Scientist: How does a small binder grip a surface where oily side chains sit among acids and arginines? The target is a subtilisin inhibitor domain-containing protein from Actinomadura.

Target sequence: MRKSPFGVAFLVALAAASPAHAVTPAGKLGITLYNLREGSTLRWSLTCSPDGGTHPAAGDACTRLRKIKGDLDELRYKNPDCPQDFDPREVDIRGTWNGRSVQLKERYPNEPCLRAATAPIVPTG

Starting 67-residue minibinder: QMSPALQAFKNFLSGEAWAMFLDVFSDEQQERIAEEVAEGPVPYSSEQVSKFVRETYPEKMARRRNQ

This is the structural model for those sequences.
Amino acid sequence: MRKSPFGVAFLVALAAASPAHAVTPAGKLGITLYNLREGSTLRWSLTCSPDGGTHPAAGDACTRLRKIKGDLDELRYKNPDCPQDFDPREVDIRGTWNGRSVQLKERYPNEPCLRAATAPIVPTG
Amino acid sequence: QMSPALQAFKNFLSGEAWAMFLDVFSDEQQERIAEEVAEGPVPYSSEQVSKFVRETYPEKMARRRNQ
């Protein structure tokens, strides 16, 4: 025979306050472009899904990034059909894509070759 | 004291192009340019790199005088 004990159970429900919903972008990248001839550096931030940041064409950049699934190795110099002039550029891209760290440090012979390999992810003037 | 990349780069250029290179580019630029030639994706000729140095020289010297 079961006895049913009477007791006042104070359930102090500690409602964990949900943080205000922050949109967590699928991608969050810092892009640095170094011009070796000028000794100059340009930097952009890029977020994807939602698309934004300081990048001048974030929508277009994120469209390509989604197509390559954030695989930055797709942006490496592969000797595309571009001029052979020596006027070097260096790119550093780093951040996260779908929760994974991604990074690229890559060299390009000149701006046309950089554009051929990376557009529109790396802005070119 | 020159890095190995910069030492190899000195031997890569003519004496005239080397003198221009030292005069036009900062220490950081010198190292990065030397590394690009040594380690970059393209085996550039001395003539290609010397052209780059010569074409940069008058522009940077004009900017320096205007400052």

Colleague: It has to cover the target's Leu36, Phe86 and Pro88 while accommodating charged neighbors such as Arg37, Glu90 and Arg107. All structures and binding changes here come from computed models, not measurements.

Scientist: Each step mutates the best binder so far. Is predicted binding worse or better with Phe52Ala?

Colleague: Far worse. From helix 4, the binder's ring lies against target Arg37, Phe86, Asp87 and Pro88. Alanine reaches only Phe86, probably leaving a hollow.

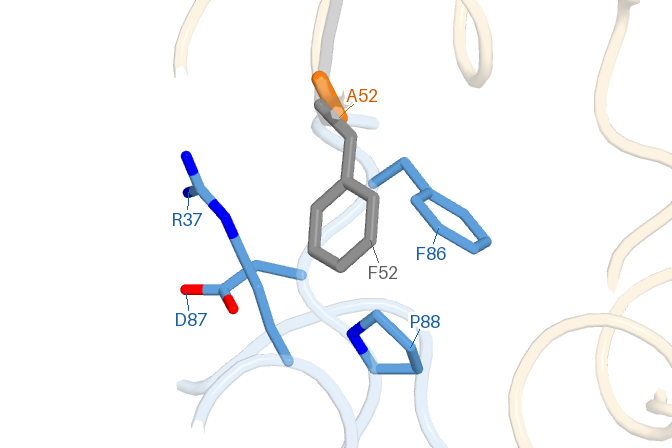
Phe52Ala beside target Arg37, Phe86, Asp87 and Pro88, with the old side chain gray, the new one orange and target residues blue. These views use one predicted model apiece and draw its polar contacts as dashes; some don't hold up in repeat predictions, and the text doesn't count them.

Scientist: Should I expect Val49Asp to boost binding?

Colleague: No, expect a steep decline. This helix 4 valine touches target Phe86, and with aspartate the model cannot place the binder reliably. Burying a charge against that ring is probably costly.

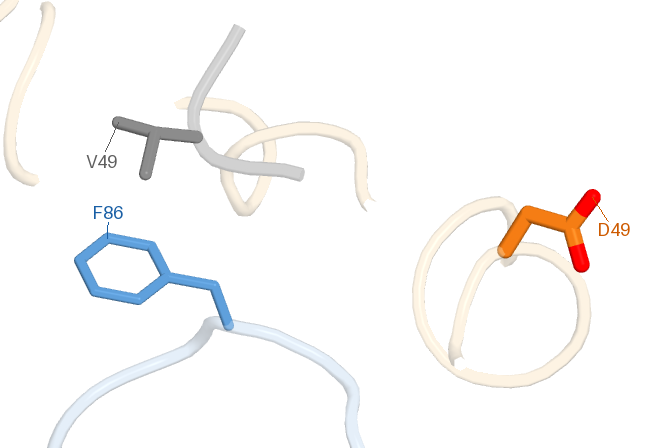
Val49Asp overlaid on the earlier pose, near target Phe86.

Scientist: Does Arg63Pro count as a predicted gain in binding?

Colleague: No, a large loss, and the binding arrangement becomes uncertain. The arginine forms a salt bridge with target Glu38. Proline removes that charge and may also distort helix 4.

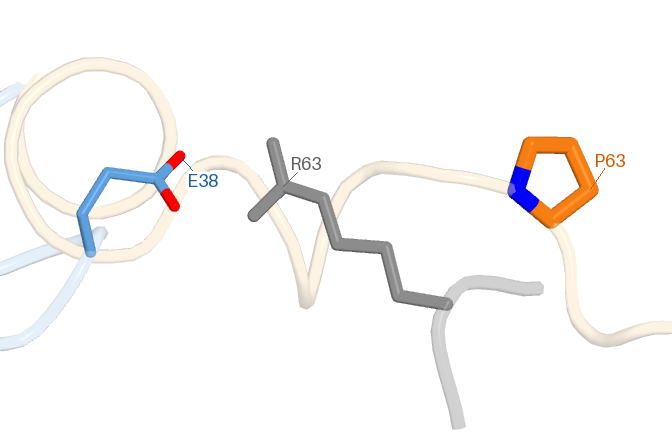
Arg63Pro overlaid on the earlier pose, near target Glu38.

Scientist: True or false: Phe52Met is predicted to bind less tightly than the best design so far.

Colleague: True. Methionine keeps target Arg37 and Phe86 but loses Asp87 and Pro88. A flexible chain seems only a partial substitute for a broad ring.

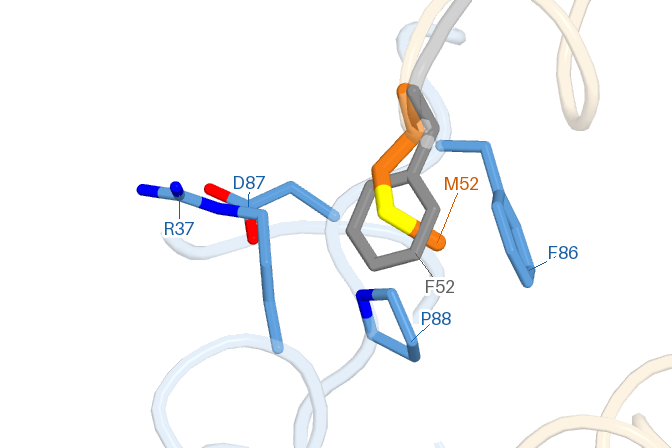
Phe52Met with target Arg37, Phe86, Asp87 and Pro88.

Scientist: Is Gln48Arg predicted to bind more strongly?

Colleague: No, much more weakly. This helix 4 glutamine hydrogen-bonds to the backbone of target Gln84. Arginine may be too long to reproduce that bond, though the variant's placement is too doubtful to tell.

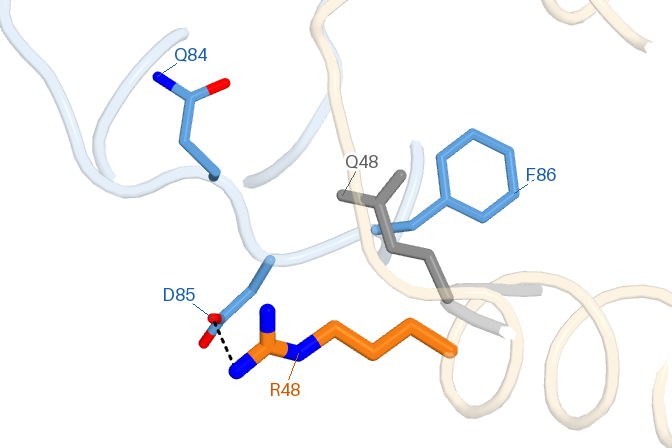
Gln48Arg with target Gln84, Asp85 and Phe86.

Scientist: Do Arg32Gln and Glu59His together make modelled binding worse or better?

Colleague: Far worse, with no dependable docking. Binder Arg32, in helix 3, rests against target Tyr34 and Leu36 and pairs with Glu90. Binder Glu59, in helix 4, pairs with target Arg37. Both charges go at once, so neither can be singled out.

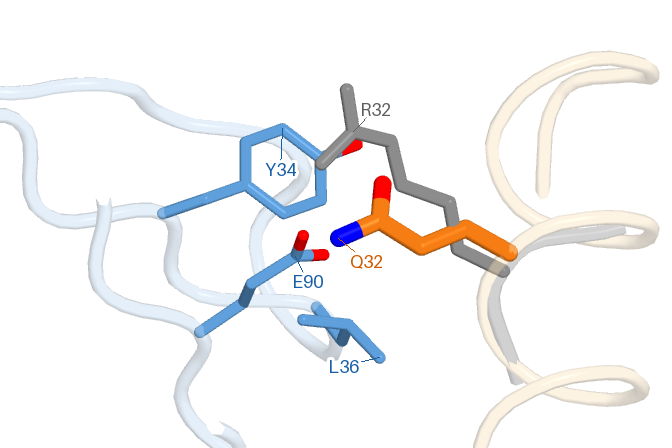
Arg32Gln overlaid on the earlier pose, near target Tyr34, Leu36 and Glu90.

Scientist: Should I expect a boost from Glu36Pro?

Colleague: No, a decline is likely. This helix 3 glutamate touches target Phe86 and Pro88 and forms a salt bridge with Arg107. Proline keeps only a touch on Arg107, and the binder shifts. Its Glu35 finds target Lys105 and Arg107, but its Ile33 and Val37 leave Phe86, perhaps because proline disturbs the helix.

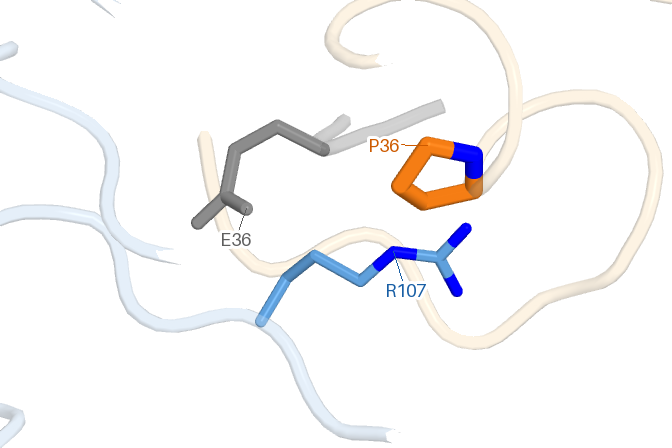
Glu36Pro near target Arg107, with the old binder overlaid on the new pose.

Scientist: Would Pro41Lys with Thr56Val be a predicted gain-of-binding variant?

Colleague: No, it loses heavily, and the model settles on no convincing complex. The loop proline contacts target Tyr77 and Arg107, while the helix 4 threonine meets target Arg37. Lysine could repel Arg107, but this step cannot separate the mutations.

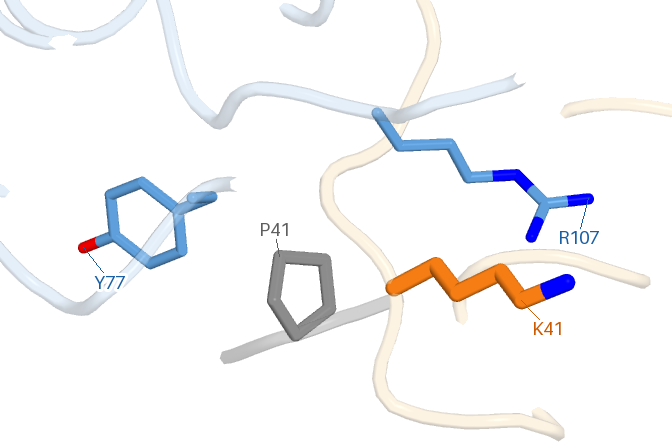
Pro41Lys overlaid on the earlier pose, near target Tyr77 and Arg107.

Scientist: True or false: Val49Ile lowers predicted affinity.

Colleague: True. Both side chains touch target Phe86, so the contacts don't explain it. Alongside the aspartate result, it suggests a spot that wants something both nonpolar and compact.

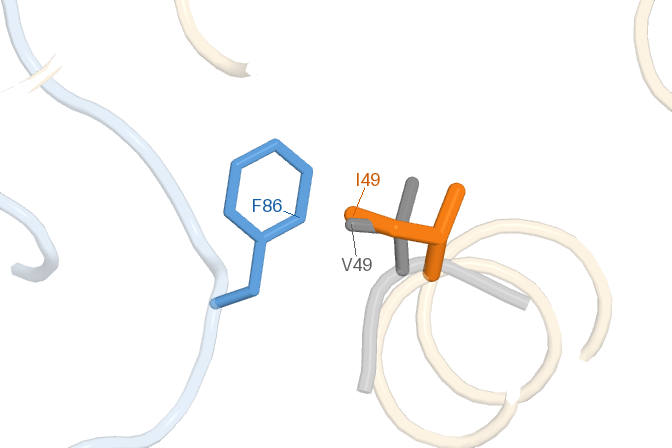
Val49Ile with target Phe86.

Scientist: Does the model have Glu36Lys binding more strongly?

Colleague: No, more weakly. Lysine reaches target Tyr108 and Pro109 and keeps Phe86, but gives up Pro88 and the salt bridge to Arg107. Binder Glu35 pairs with that arginine instead, yet a positive charge beside it is probably unwelcome.

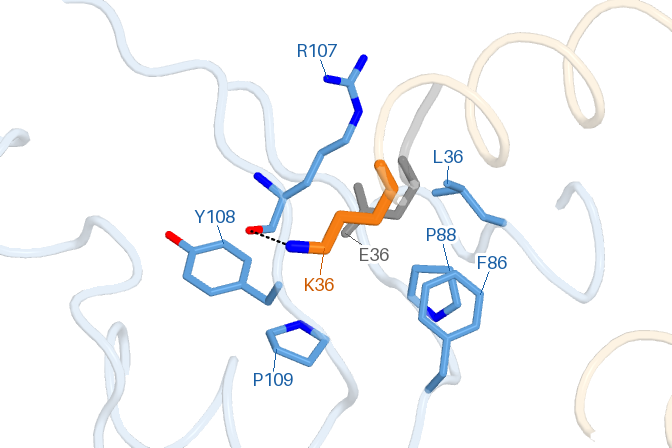
Glu36Lys with target Phe86, Pro88, Arg107, Tyr108 and Pro109.

Scientist: Is expected binding worse or better with Pro58Arg?

Colleague: Better, making this the best design so far. Neither residue has a lasting contact with the target, so the gain may come from relieving helix 4 of a proline. Binder Glu36 now lies near target Glu90, and binder Arg63 loses its bridge to target Glu38, which suggests that bridge is dispensable.

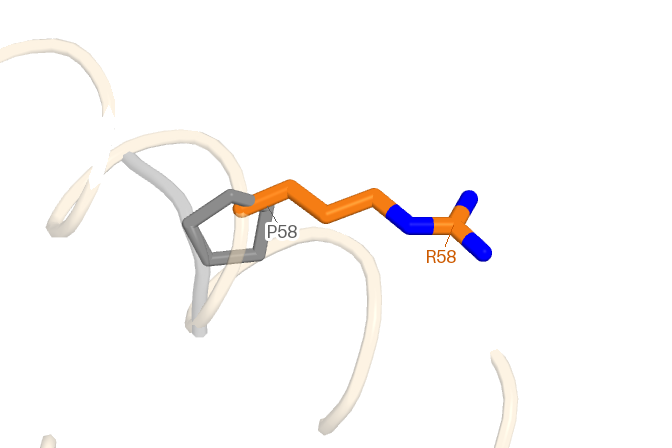
Pro58Arg, with no target residue close enough to draw.

Scientist: Should I expect Glu36Ala to improve on that?

Colleague: Yes, a boost is likely, and the mutation is carried forward. Alanine only grazes target Leu36, Pro88 and Arg107. The salt bridge goes, but so does the like charge near target Glu90. A small, neutral, helix-friendly residue may suit this spot better than either charge or proline.

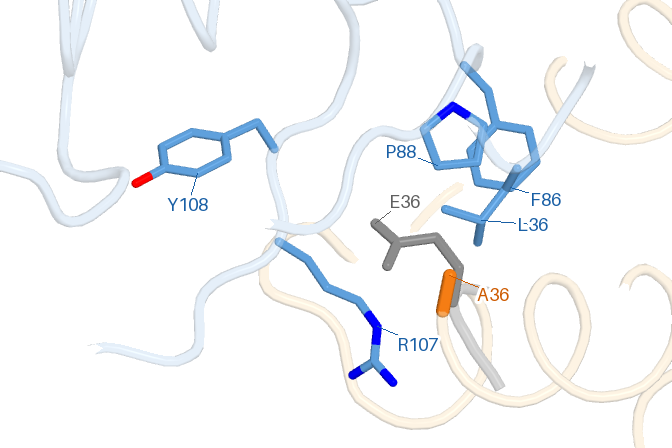
Glu36Ala with target Leu36, Phe86, Pro88 and Arg107.

Scientist: Should Val24Ile be considered a gain in computed binding?

Colleague: No, it is about neutral and is not kept. This helix 2 position makes no consistent contact with the target either way.

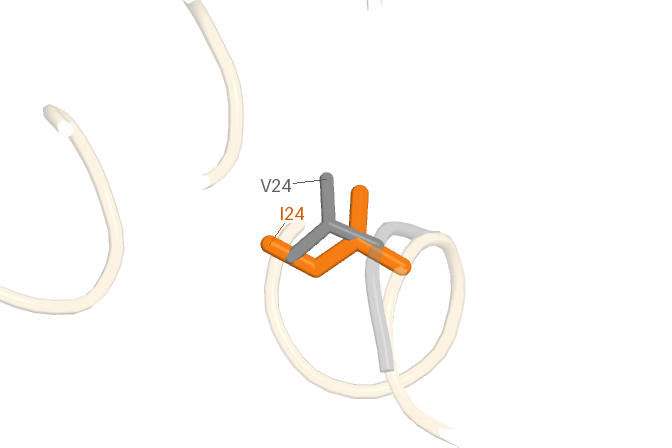
Val24Ile, with no target residue close enough to draw.

Scientist: True or false: Glu35Met with Tyr44Trp is predicted to bind less tightly.

Colleague: False; it binds more tightly in the model and becomes the best design so far. In helix 3, methionine trades a salt bridge with target Arg107 for a faint touch. In the loop, tryptophan keeps tyrosine's contacts with target Phe86 and Pro109 and extends to Gln84 and Asp85. Binder Glu28 also meets target Tyr34. The larger ring is a plausible cause, but neither mutation is tested alone.

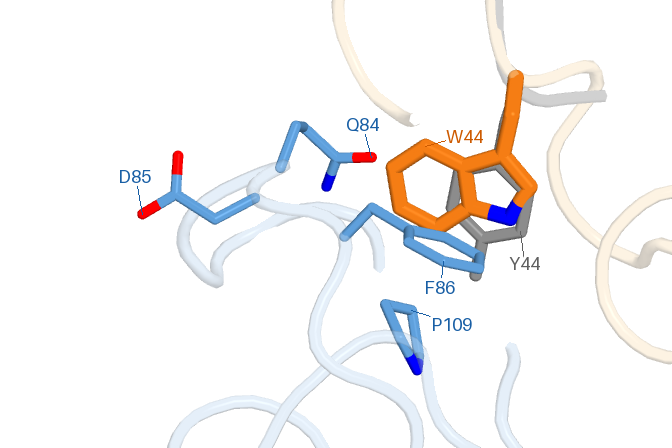
Tyr44Trp with target Gln84, Asp85, Phe86 and Pro109.

Scientist: Is Phe25Met predicted to strengthen binding?

Colleague: No, it appears comparable, so phenylalanine stays. The loop ring leans on target Arg37, whereas methionine just brushes Arg37 and Leu36. That contact seems to contribute little.

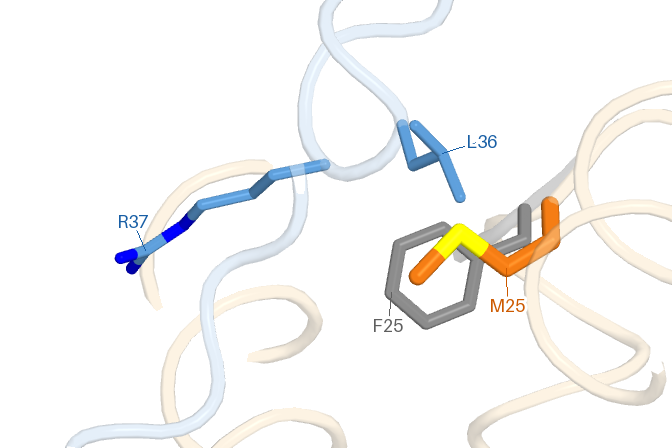
Phe25Met with target Leu36 and Arg37.

Scientist: With Phe52Tyr, is modelled binding worse or better?

Colleague: Neither, and it is not adopted. Tyrosine keeps the ring's contacts and adds a hydrogen bond to the backbone of target Arg37, while binder Glu28 loses target Tyr34. The ring itself seems to be what matters.

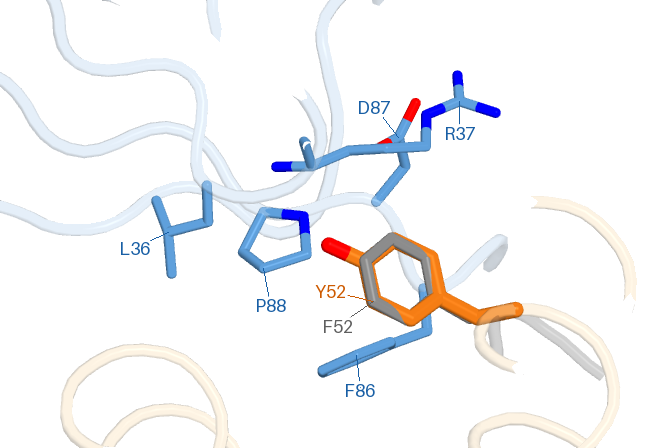
Phe52Tyr with target Arg37, Phe86, Asp87 and Pro88.

Scientist: Should I expect Ala36Glu with Glu59Lys to help binding?

Colleague: No, expect a decline. Glutamate regains the bridge to target Arg107 along with the unfavorable closeness to Glu90. Lysine replaces attraction to target Arg37 with like-charge proximity. Either could contribute.

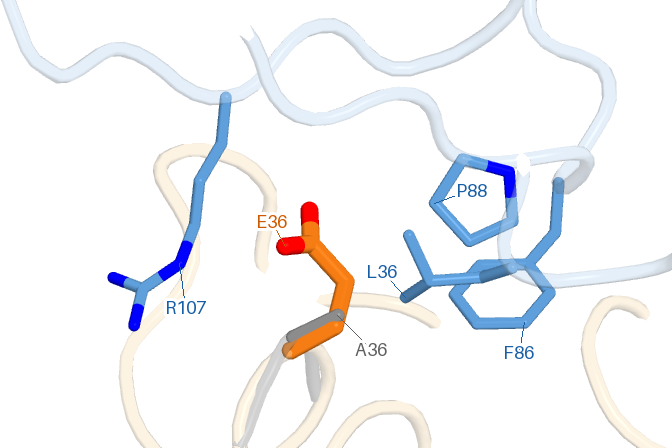
Ala36Glu with target Leu36, Phe86, Pro88 and Arg107.

Scientist: Is Ile33Val a predicted gain?

Colleague: No, it is roughly neutral, so isoleucine remains. From helix 3, both reach target Leu36 and Phe86. Binder Phe25 loses target Arg37 at no evident cost.

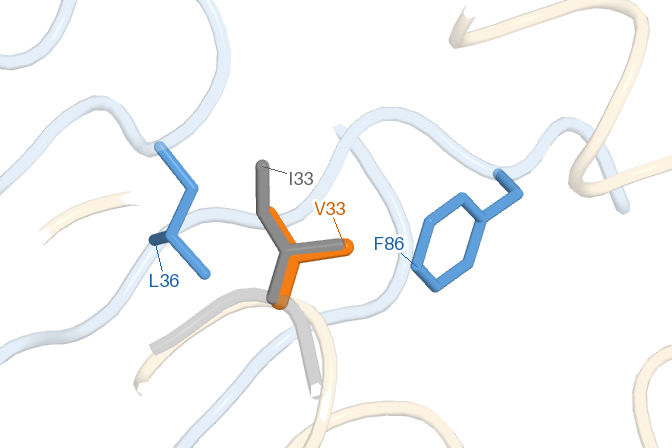
Ile33Val with target Leu36 and Phe86.

Scientist: True or false: Ile33Tyr with Trp44Tyr weakens predicted binding.

Colleague: True, and greatly. Binder Tyr33 adds target Pro88 and a hydrogen bond to Arg37's backbone, but binder Tyr44 no longer reaches target Gln84 or Asp85. The binder's Phe25, Glu28 and Ala36 lose contacts too. Crowding at 33, less coverage at 44, or both could be responsible.

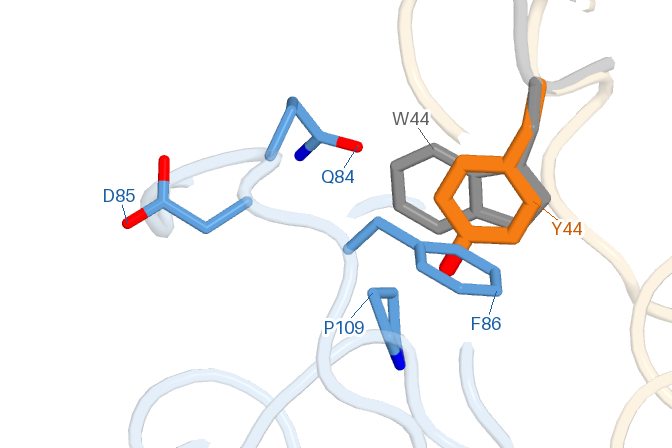
Trp44Tyr with target Gln84, Asp85, Phe86 and Pro109.

Scientist: Which design comes out best overall?

Colleague: The one carrying Glu35Met, Glu36Ala, Tyr44Trp and Pro58Arg. It is predicted to bind far better than the start, with a confidently modelled interface.

Final sequence: QMSPALQAFKNFLSGEAWAMFLDVFSDEQQERIAMAVAEGPVPWSSEQVSKFVRETYREKMARRRNQ

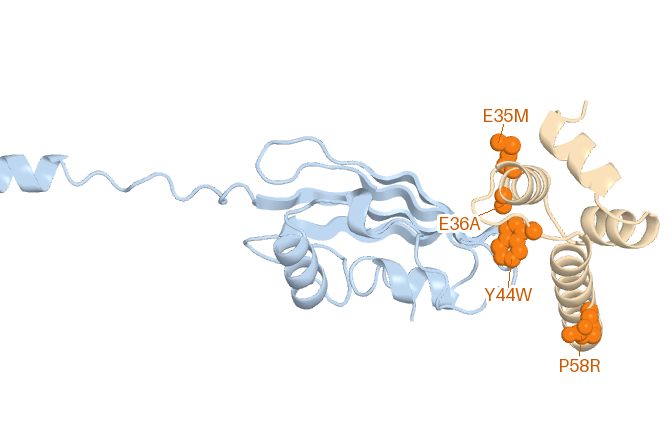
The final complex, with the target pale blue, the binder pale orange and side chains that differ from the start as orange spheres.

Scientist: So what does this target want from a binder?

Colleague: The predictions favor a fitted nonpolar cover around target Phe86. On the binder, that means phenylalanine or tyrosine at 52, valine at 49, isoleucine or valine at 33, and alanine at 36. Tryptophan at 44 and methionine at 35 are favored as a pair, and arginine beats proline at 58.

Around that cover, they favor keeping binder Gln48 against the target's backbone. Binder Arg32 facing target Glu90, and binder Glu59 facing target Arg37, also look worth keeping, though they change only in paired mutations. They disfavor proline at helical positions 36 and 63, charge at 36 or 49, extra bulk at 49, and losing the ring at 52.